Substitutions in a nanobody against a Halobacteriales metal-binding protein

The target is a metal-binding protein from Halobacteriales.

Target sequence: MSFGDRPLRDRPIPYCMRKQELVYLHGLLRQIREYYEREHGEPVQTPGYDTCDVSPTAIHRSKADQEEAVLTLLAELTESMEGRHQMSPDAD

Starting nanobody sequence: EVQLVESGGGLVQPGRSLTLSCAASGFTVSKAVMGWYRQAPGKQRELVAAILVNFPFYADSVKGRFTISRDNAKNSIYLQMNSLRPEDTALYYCAAYDMTSRNMYWGQGTQVTVSS

Backbone model:
């Protein structure tokens, strides 16, 4: 198969976020965790994120470290919020 | 093609209300971290409100005055802004982190001006 057999627009858009966008999202997720804990009176369990030991402003950490921290925190927050909601996964 | 289209901005007097809308296409808002940011001239862009799963979050400066909501059927989010103040004057952006594509998207912004 040659490159010419596929339309150029079949390719997915790259997933690469800029570091500034990662910092915005990282800061947002930290604020959401803090606010959610305050509203529910108990800590949100984010052990994978805590192990990353990366803050949004850690200038010596790589973009990849920031991305791992962000994705880990997002996954653990989402799981905690969905668990408390006790939602069925049968929705579209 | 992903798009975020904001609307509802305008010029209003202090103490009045506005509702901002953000219509999304190319991804599902319920599968994203959706938010509103604002930027006043000469200032850094700041988070105003966000929604993850079904949990809304608000910056301290807007708590009690602004309400974020999501309508999954219309694939849209809204920002109800009550008791508007001159310091709320800014260009308001809809933003999304789509968890499926792992991409961040920004709208073009809608201007809100609060002046007597």
């Amino acid at each position: 198969m040659s490159f010419g057999d596929r339309p150029l627009r079949d390719r997915p858009i790259p997933y690469c976020m800029r570091k500034q966008e990662l910092v915005y999202l990282h800061g947002l997720l930290r604020q959401i965790r803090e606010y959610y804990e305050r509203e529910h009176g108990e800590p949100v369990q984010t052990p994978g994120y805590d192990t990353c030991d990366v803050s949004p402003t850690a200038i010596h950490r790589s973009k990849a470290d920031q991305e791992e921290a962000v994705l880990t925190l997002l996954a653990e927050l989402t799981e905690s919020m969905e668990g408390r909601h006790q939602m069925s996964p049968d929705a579209d | 093609e992903v798009q975020l289209v904001e609307s509802g901005g305008g010029l209003v007097q202090p103490g009045r209300s506005l509702t901002l809308s953000c219509a999304a296409s190319g991804f599902t808002v319920s599968k994203a971290v959706m938010g509103w940011y604002r930027q006043a001239p000469g200032k850094q862009r700041e988070l105003v409100a966000a929604i993850l799963v079904n949990f809304p979050f608000y910056a301290d400066s807007v708590k009690g005055r602004f309400t974020i909501s999501r309508d999954n059927a219309k694939n849209s989010i809204y920002l109800q802004m009550n008791s508007l103040r001159p310091e709320d004057t800014a260009l308001y952006y809809c933003a999304a982190y789509d968890m499926t594509s792992r991409n961040m998207y920004w709208g073009q912004g809608t201007q809100v001006t609060v002046s007597s």

Every structure and outcome described here is a computed prediction, and none has been measured.

The starting nanobody, numbered sequentially along its chain, serves as the first template. The substitution P56E replaces a CDR2 proline that only grazes the target's Tyr35. Predicted binding is essentially unchanged, and the template is kept. Glu56 makes the same faint contact, apparently too peripheral to contribute, while the binder's Val53 loses touch with target Met81.

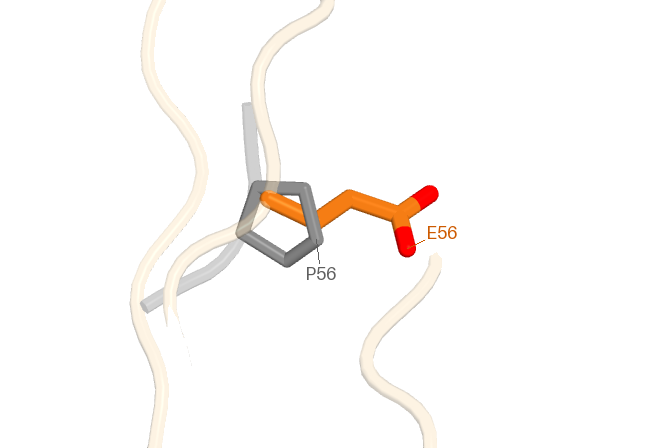
P56E is shown with the old side chain in gray and the new one in orange; target residues, blue in close-ups, are too distant to be drawn here. In every panel, a dashed line is a polar contact in that particular model; the text goes by what most predictions agree on, which may be fewer bonds.

The next variant combines Y58W in CDR2 with S101E in CDR3. Tyr58 brushes the target's Tyr35, and Ser101 has no stable partner. The modelled interaction stays about as strong, so neither is adopted. The binder's Leu52 picks up target Ile32, but Trp58 still only brushes Tyr35 and Glu101 finds no partner. Extra ring surface and charge probably count for little this far from close contact.

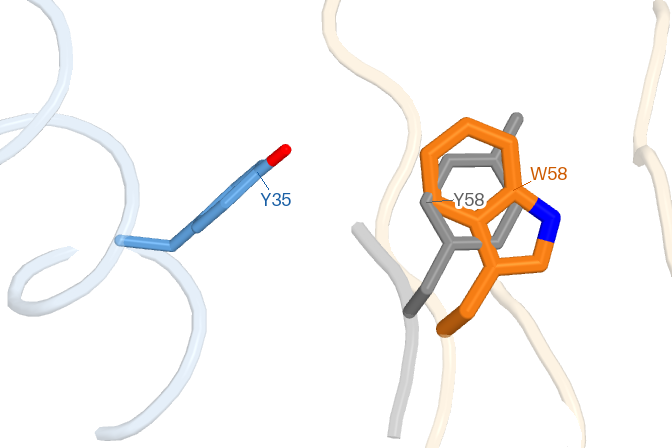
Y58W is shown beside the target's Tyr35.

L52H changes a CDR2 leucine that rests against Leu74 and Met81 on a target helix. It is expected neither to help nor to hurt, and leucine stays. The nanobody shifts its position, with His52 retaining both contacts and adding a hydrogen bond to target Thr78. The new bond may simply offset the cost of putting a polar ring among hydrophobic side chains.

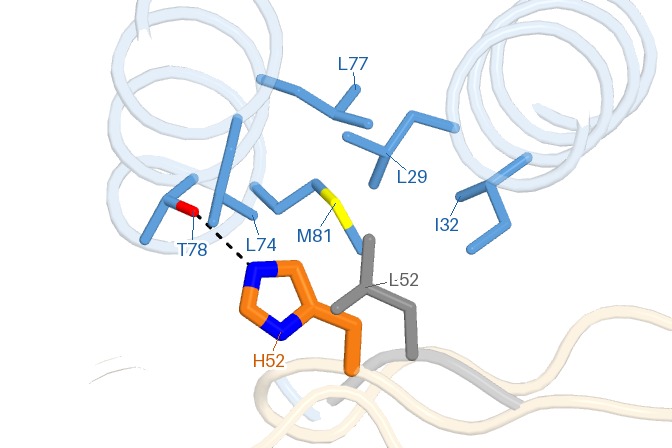
L52H is shown among target residues Leu29, Ile32, Leu74, Leu77, Thr78 and Met81.

P56K puts lysine in place of the CDR2 proline that lies at the edge of target Tyr35. This substitution is predicted to strengthen binding, and the variant becomes the template. Lys56 is no more engaged with Tyr35 than proline was, so the contacts do not explain the gain. Since glutamate here made no difference, attraction between a positive charge and this acidic target is one possibility.

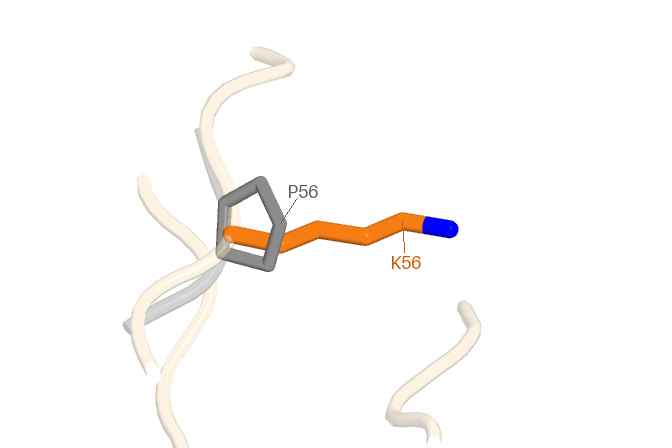
P56K is shown with no target residue near enough to be drawn.

L52Y and K56V are then made together in CDR2, where Leu52 contacts the target's Leu74 and Met81 and Lys56 skims its Tyr35. The modelled interaction gets weaker, and both are discarded. Tyr52 keeps Leu74 and hydrogen-bonds to target Thr78 but gives up Met81. Val56 remains peripheral, and the binder's Phe55 loses Tyr35. The larger ring may fit poorly, or removing lysine may undo the earlier gain; this variant cannot separate the two.

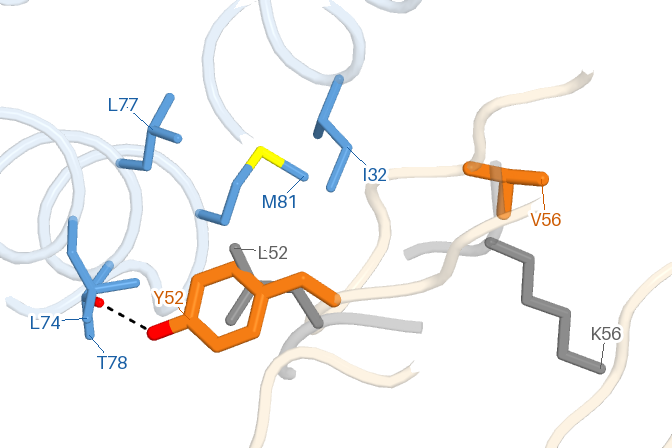
L52Y and K56V are shown with target residues Ile32, Leu74, Leu77, Thr78 and Met81.

Another pair, L52D in CDR2 and M99Q in CDR3, alters residues that both lean on target Leu74, with Leu52 also reaching Met81. The pair is predicted to weaken binding greatly and is rejected. The nanobody can no longer be placed reliably on the target, so there are no new contacts to examine. Burying a charged aspartate against a hydrophobic surface is a likely penalty, although the more polar glutamine may share the blame.

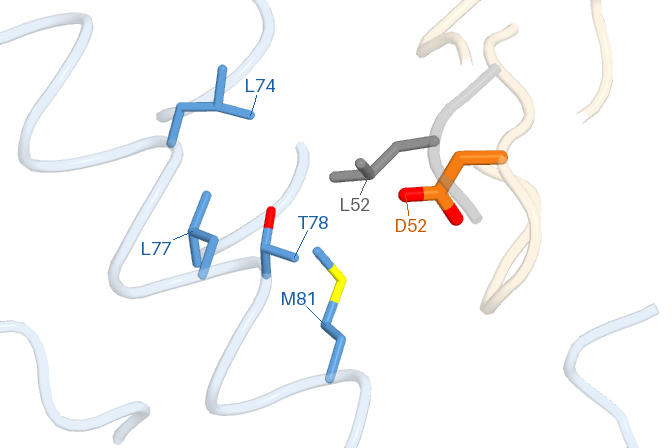
L52D is shown with target residues Leu74, Leu77, Thr78 and Met81.

In CDR3, R102L replaces an arginine that lies against the target's Leu71. The change is expected to hurt, and arginine is retained. Leu102 leaves Leu71 and makes only glancing contact with target Leu8, Ile13 and Met17. The binder's Asn103 also loses its packing against target Tyr15, and its Lys63 approaches the similarly charged target Arg38. The long arginine side chain may help seat this loop in a way that leucine, though more hydrophobic, cannot.

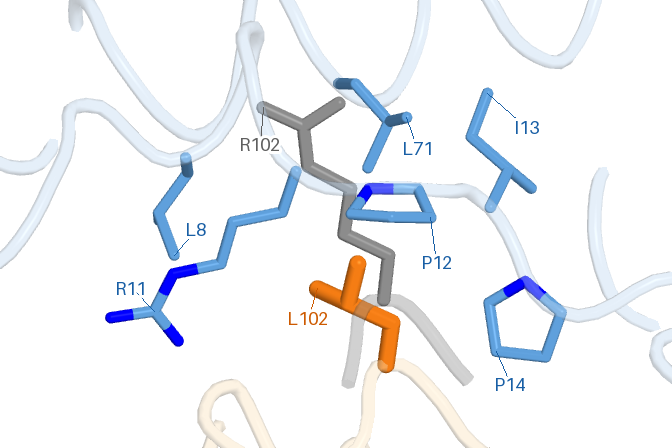
R102L is shown with target residues Leu8, Arg11, Pro12, Ile13, Pro14 and Leu71.

F55I and N103L alter CDR2 and CDR3 at once. Phe55 nestles among the target's Ile32, Tyr35, Tyr36, His40 and Met81, while Asn103 touches target Tyr15 and hydrogen-bonds to the backbone from Pro14 to Cys16. The modelled interaction gets much weaker, and the template stands. No dependable bound arrangement emerges. Isoleucine lacks the broad face of phenylalanine, and a leucine side chain cannot form hydrogen bonds, so either loss could be responsible.

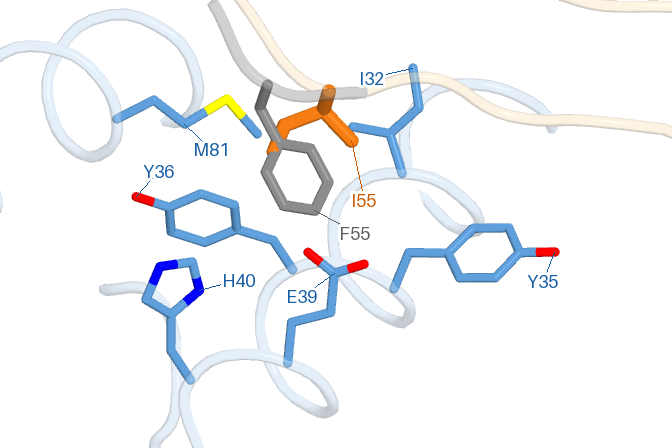
F55I is shown among target residues Ile32, Tyr35, Tyr36, Glu39, His40 and Met81.

Y58I exchanges the CDR2 tyrosine that lightly touches target Tyr35 for a smaller, branched residue. It is expected to help, and it joins Lys56 in the template. Ile58 itself still hardly meets the target. Elsewhere, the binder's Leu52 gains target Leu77, its Tyr97 gains target Leu71, and its Lys63 comes away from Tyr35. The benefit therefore seems indirect, perhaps a small adjustment in how the loops settle on the helices.

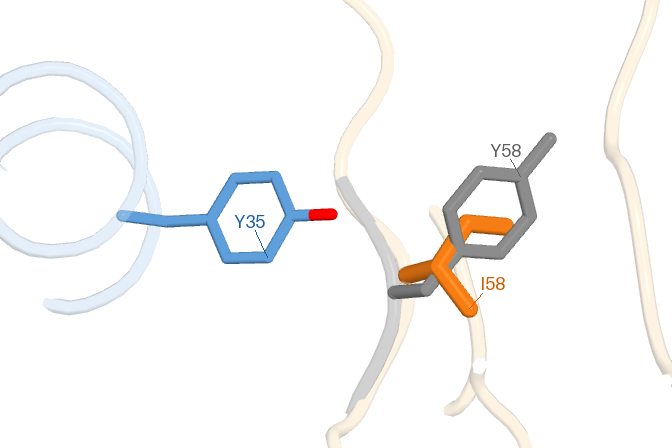
Y58I is shown beside the target's Tyr35.

Y97N replaces a CDR3 tyrosine surrounded by the target's Met17, Leu25, Leu71 and Leu74. The substitution is predicted to weaken binding severely and is not kept. The variant yields no trustworthy model of the complex. The tyrosine ring spans hydrophobic residues from separate parts of the target chain, and asparagine is probably too short and too polar to do the same.

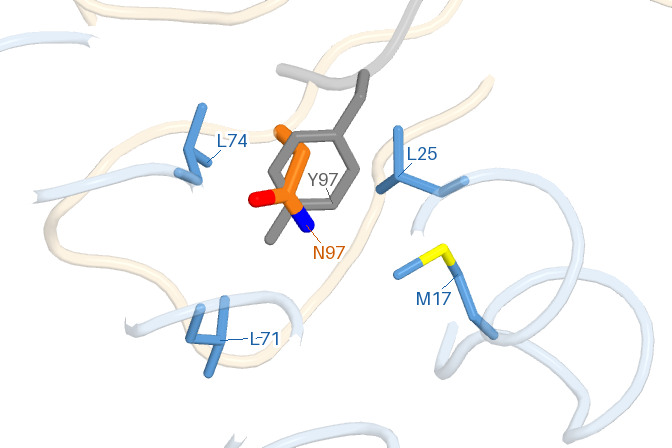
Y97N is shown with target residues Met17, Leu25, Leu71 and Leu74.

The next variant pairs K56P, which restores the original CDR2 proline, with M104L in CDR3. Lys56 grazes target Tyr35, and Met104 sits against target Met17 and Glu21. Together they are expected to hurt, so the template is unchanged. Both new residues keep those contacts, but the binder's Tyr37 loses target Leu28, and its Phe55 trades target Ile32 for Glu39. The result agrees with the earlier preference for lysine over proline, though a cost from Leu104 cannot be excluded.

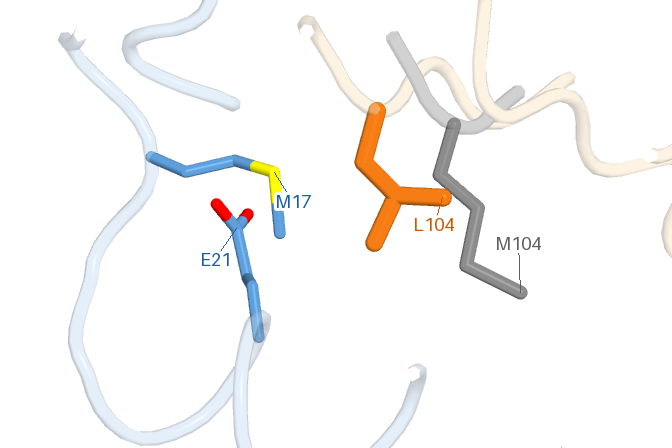
M104L is shown with the target's Met17 and Glu21.

F57M replaces a CDR2 ring that lies along Gln31, Ile32 and Tyr35 of a target helix. Predicted binding holds level, and the template keeps phenylalanine. Met57 retains only Tyr35. The binder's Ala50 now reaches Ile32, while its Tyr37, Val53 and Tyr97 lose target Leu28, Thr78 and Leu71, respectively. An aromatic ring appears dispensable here, and lost contacts need not mean a poorer prediction.

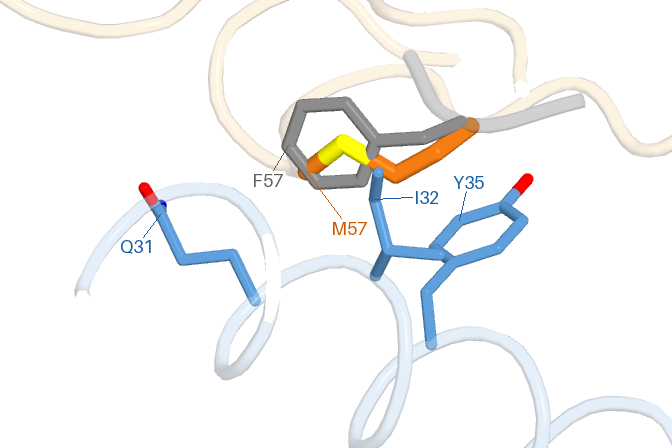
F57M is shown with target residues Gln31, Ile32 and Tyr35.

Y97W enlarges the CDR3 aromatic residue that contacts target Met17, Leu25, Leu71 and Leu74. The modelled interaction gets far weaker, and tyrosine stays. As with asparagine, no binding position can be assigned with confidence. Because a smaller polar residue and a larger aromatic one both fare badly, the site probably requires something close to tyrosine in size and shape.

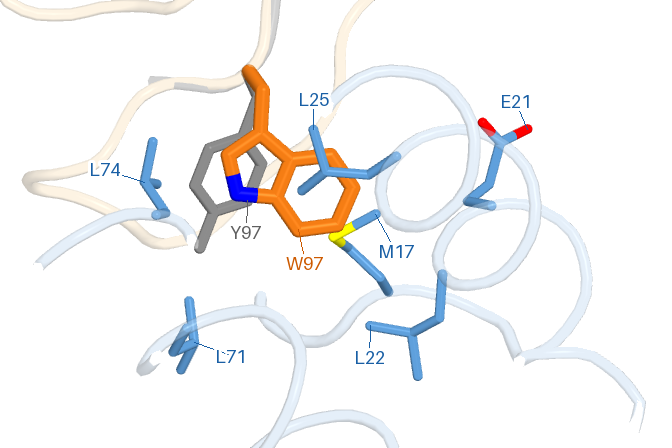
Y97W, laid onto the earlier design's pose, is shown with target residues Met17, Glu21, Leu22, Leu25, Leu71 and Leu74.

V33I in CDR1 is combined with I58Y, a return to the original CDR2 tyrosine. In the template, Val33 contacts target Leu28 and Ile58 skims target Tyr35. This combination is predicted to weaken binding and is dropped. Ile33 meets target Leu74 instead of Leu28, and Tyr58 stays peripheral. The contacts with target Leu77 and Leu71 that arrived with Ile58 disappear, and the binder's Lys63 returns to Tyr35, now with a hydrogen bond. Reversing Y58I could account for the result, but the extra bulk at position 33 may also matter.

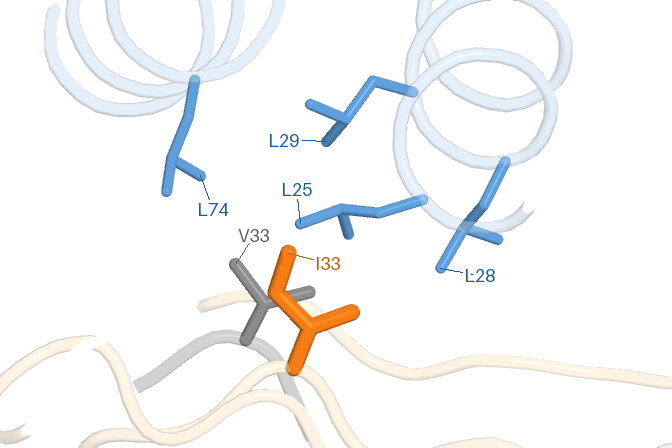
V33I is shown with target residues Leu25, Leu28, Leu29 and Leu74.

F57I puts a branched aliphatic residue where the CDR2 phenylalanine meets target Gln31, Ile32 and Tyr35. The modelled interaction is about as strong as before, and the substitution is not carried forward. Ile57 holds Ile32 and Tyr35 but not Gln31. Among other small shifts, target Leu71 passes from the binder's Tyr97 to its Arg102. Like methionine, isoleucine seems to supply enough hydrophobic surface for this tolerant position.

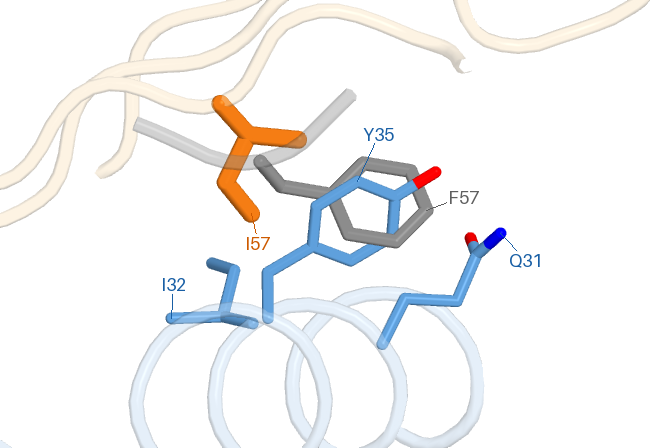
F57I is shown with target residues Gln31, Ile32 and Tyr35.

V53R and F57Y come together in CDR2. Val53 touches the target's Thr78 and Glu82, and Phe57 touches its Gln31, Ile32 and Tyr35. The modelled interaction gets stronger, and both enter the template. Arg53 lies along target Thr78 and Met81 and forms a salt bridge with Glu82, while Tyr57 keeps the contacts of phenylalanine. The binder's Val33 gains target Leu25 and Leu29 and its Ala50 gains Ile32, although its Phe55 loses Tyr35 and its Tyr97 loses Leu71. Arginine offers both a long stem for packing and a complementary charge, a plausible source of the gain, but neither substitution is tested alone.

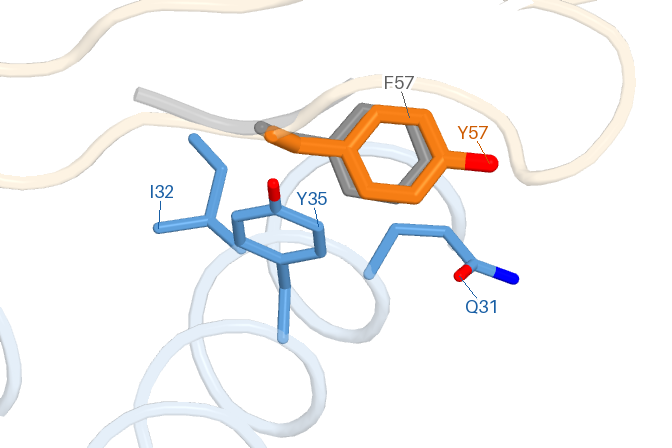
F57Y is shown with target residues Gln31, Ile32 and Tyr35, with the old binder laid onto the new pose.

N103M replaces a CDR3 asparagine that, in this template, only brushes the target's Tyr15 and Cys16. It has no clear effect on predicted binding, and asparagine stays. Met103 settles against target Pro14 and Tyr15, so a polar side chain seems unnecessary here. This hints that F55I drove the earlier loss with N103L, although Asn103 made backbone hydrogen bonds in that template and may have mattered more.

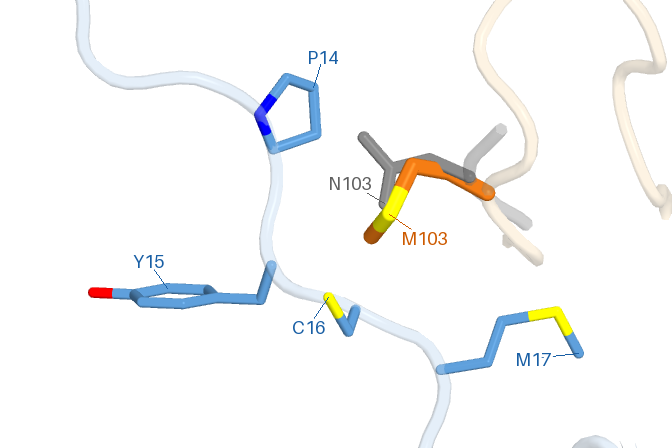
N103M is shown with target residues Pro14, Tyr15, Cys16 and Met17.

The best design overall carries V53R, P56K, F57Y and Y58I. It is predicted to bind far more strongly than the starting nanobody, and its interface is modelled with moderate confidence.

Final nanobody sequence: EVQLVESGGGLVQPGRSLTLSCAASGFTVSKAVMGWYRQAPGKQRELVAAILRNFKYIADSVKGRFTISRDNAKNSIYLQMNSLRPEDTALYYCAAYDMTSRNMYWGQGTQVTVSS

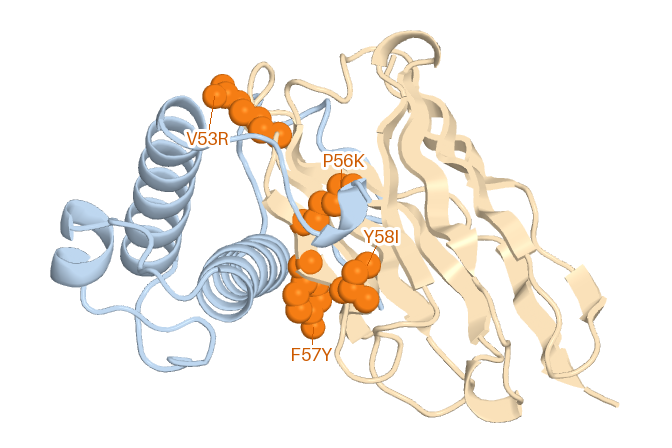
The final complex is shown with the target in pale blue, the binder in pale orange and the side chains that differ from the start as orange spheres.

The predictions favor a binder that covers the target's hydrophobic helical surface with well-fitted side chains. In CDR3, this means tyrosine at position 97, against target Met17, Leu25 and Leu74, and arginine rather than leucine at 102. In CDR2, Leu52 covers target Leu74, Thr78 and Met81, with histidine tolerated, while Phe55 reaches target Ile32, Tyr36 and Met81. The binder's Val33, Phe55, Met99 and Met104 appear worth keeping, though each is changed only as part of a pair. Position 57 accepts several sizeable hydrophobic or aromatic residues, and position 58 does better with isoleucine than with tyrosine.

Around this core, the predictions favor positive charges near the target's acidic residues. In the final model Arg53 pairs with target Glu82, and Lys56 forms a salt bridge with target Asp90 that was not evident when lysine was introduced. They argue against shrinking or enlarging Tyr97, against making positions 52 and 99 charged or polar together, and against replacing Phe55 and Asn103 together with branched aliphatic residues.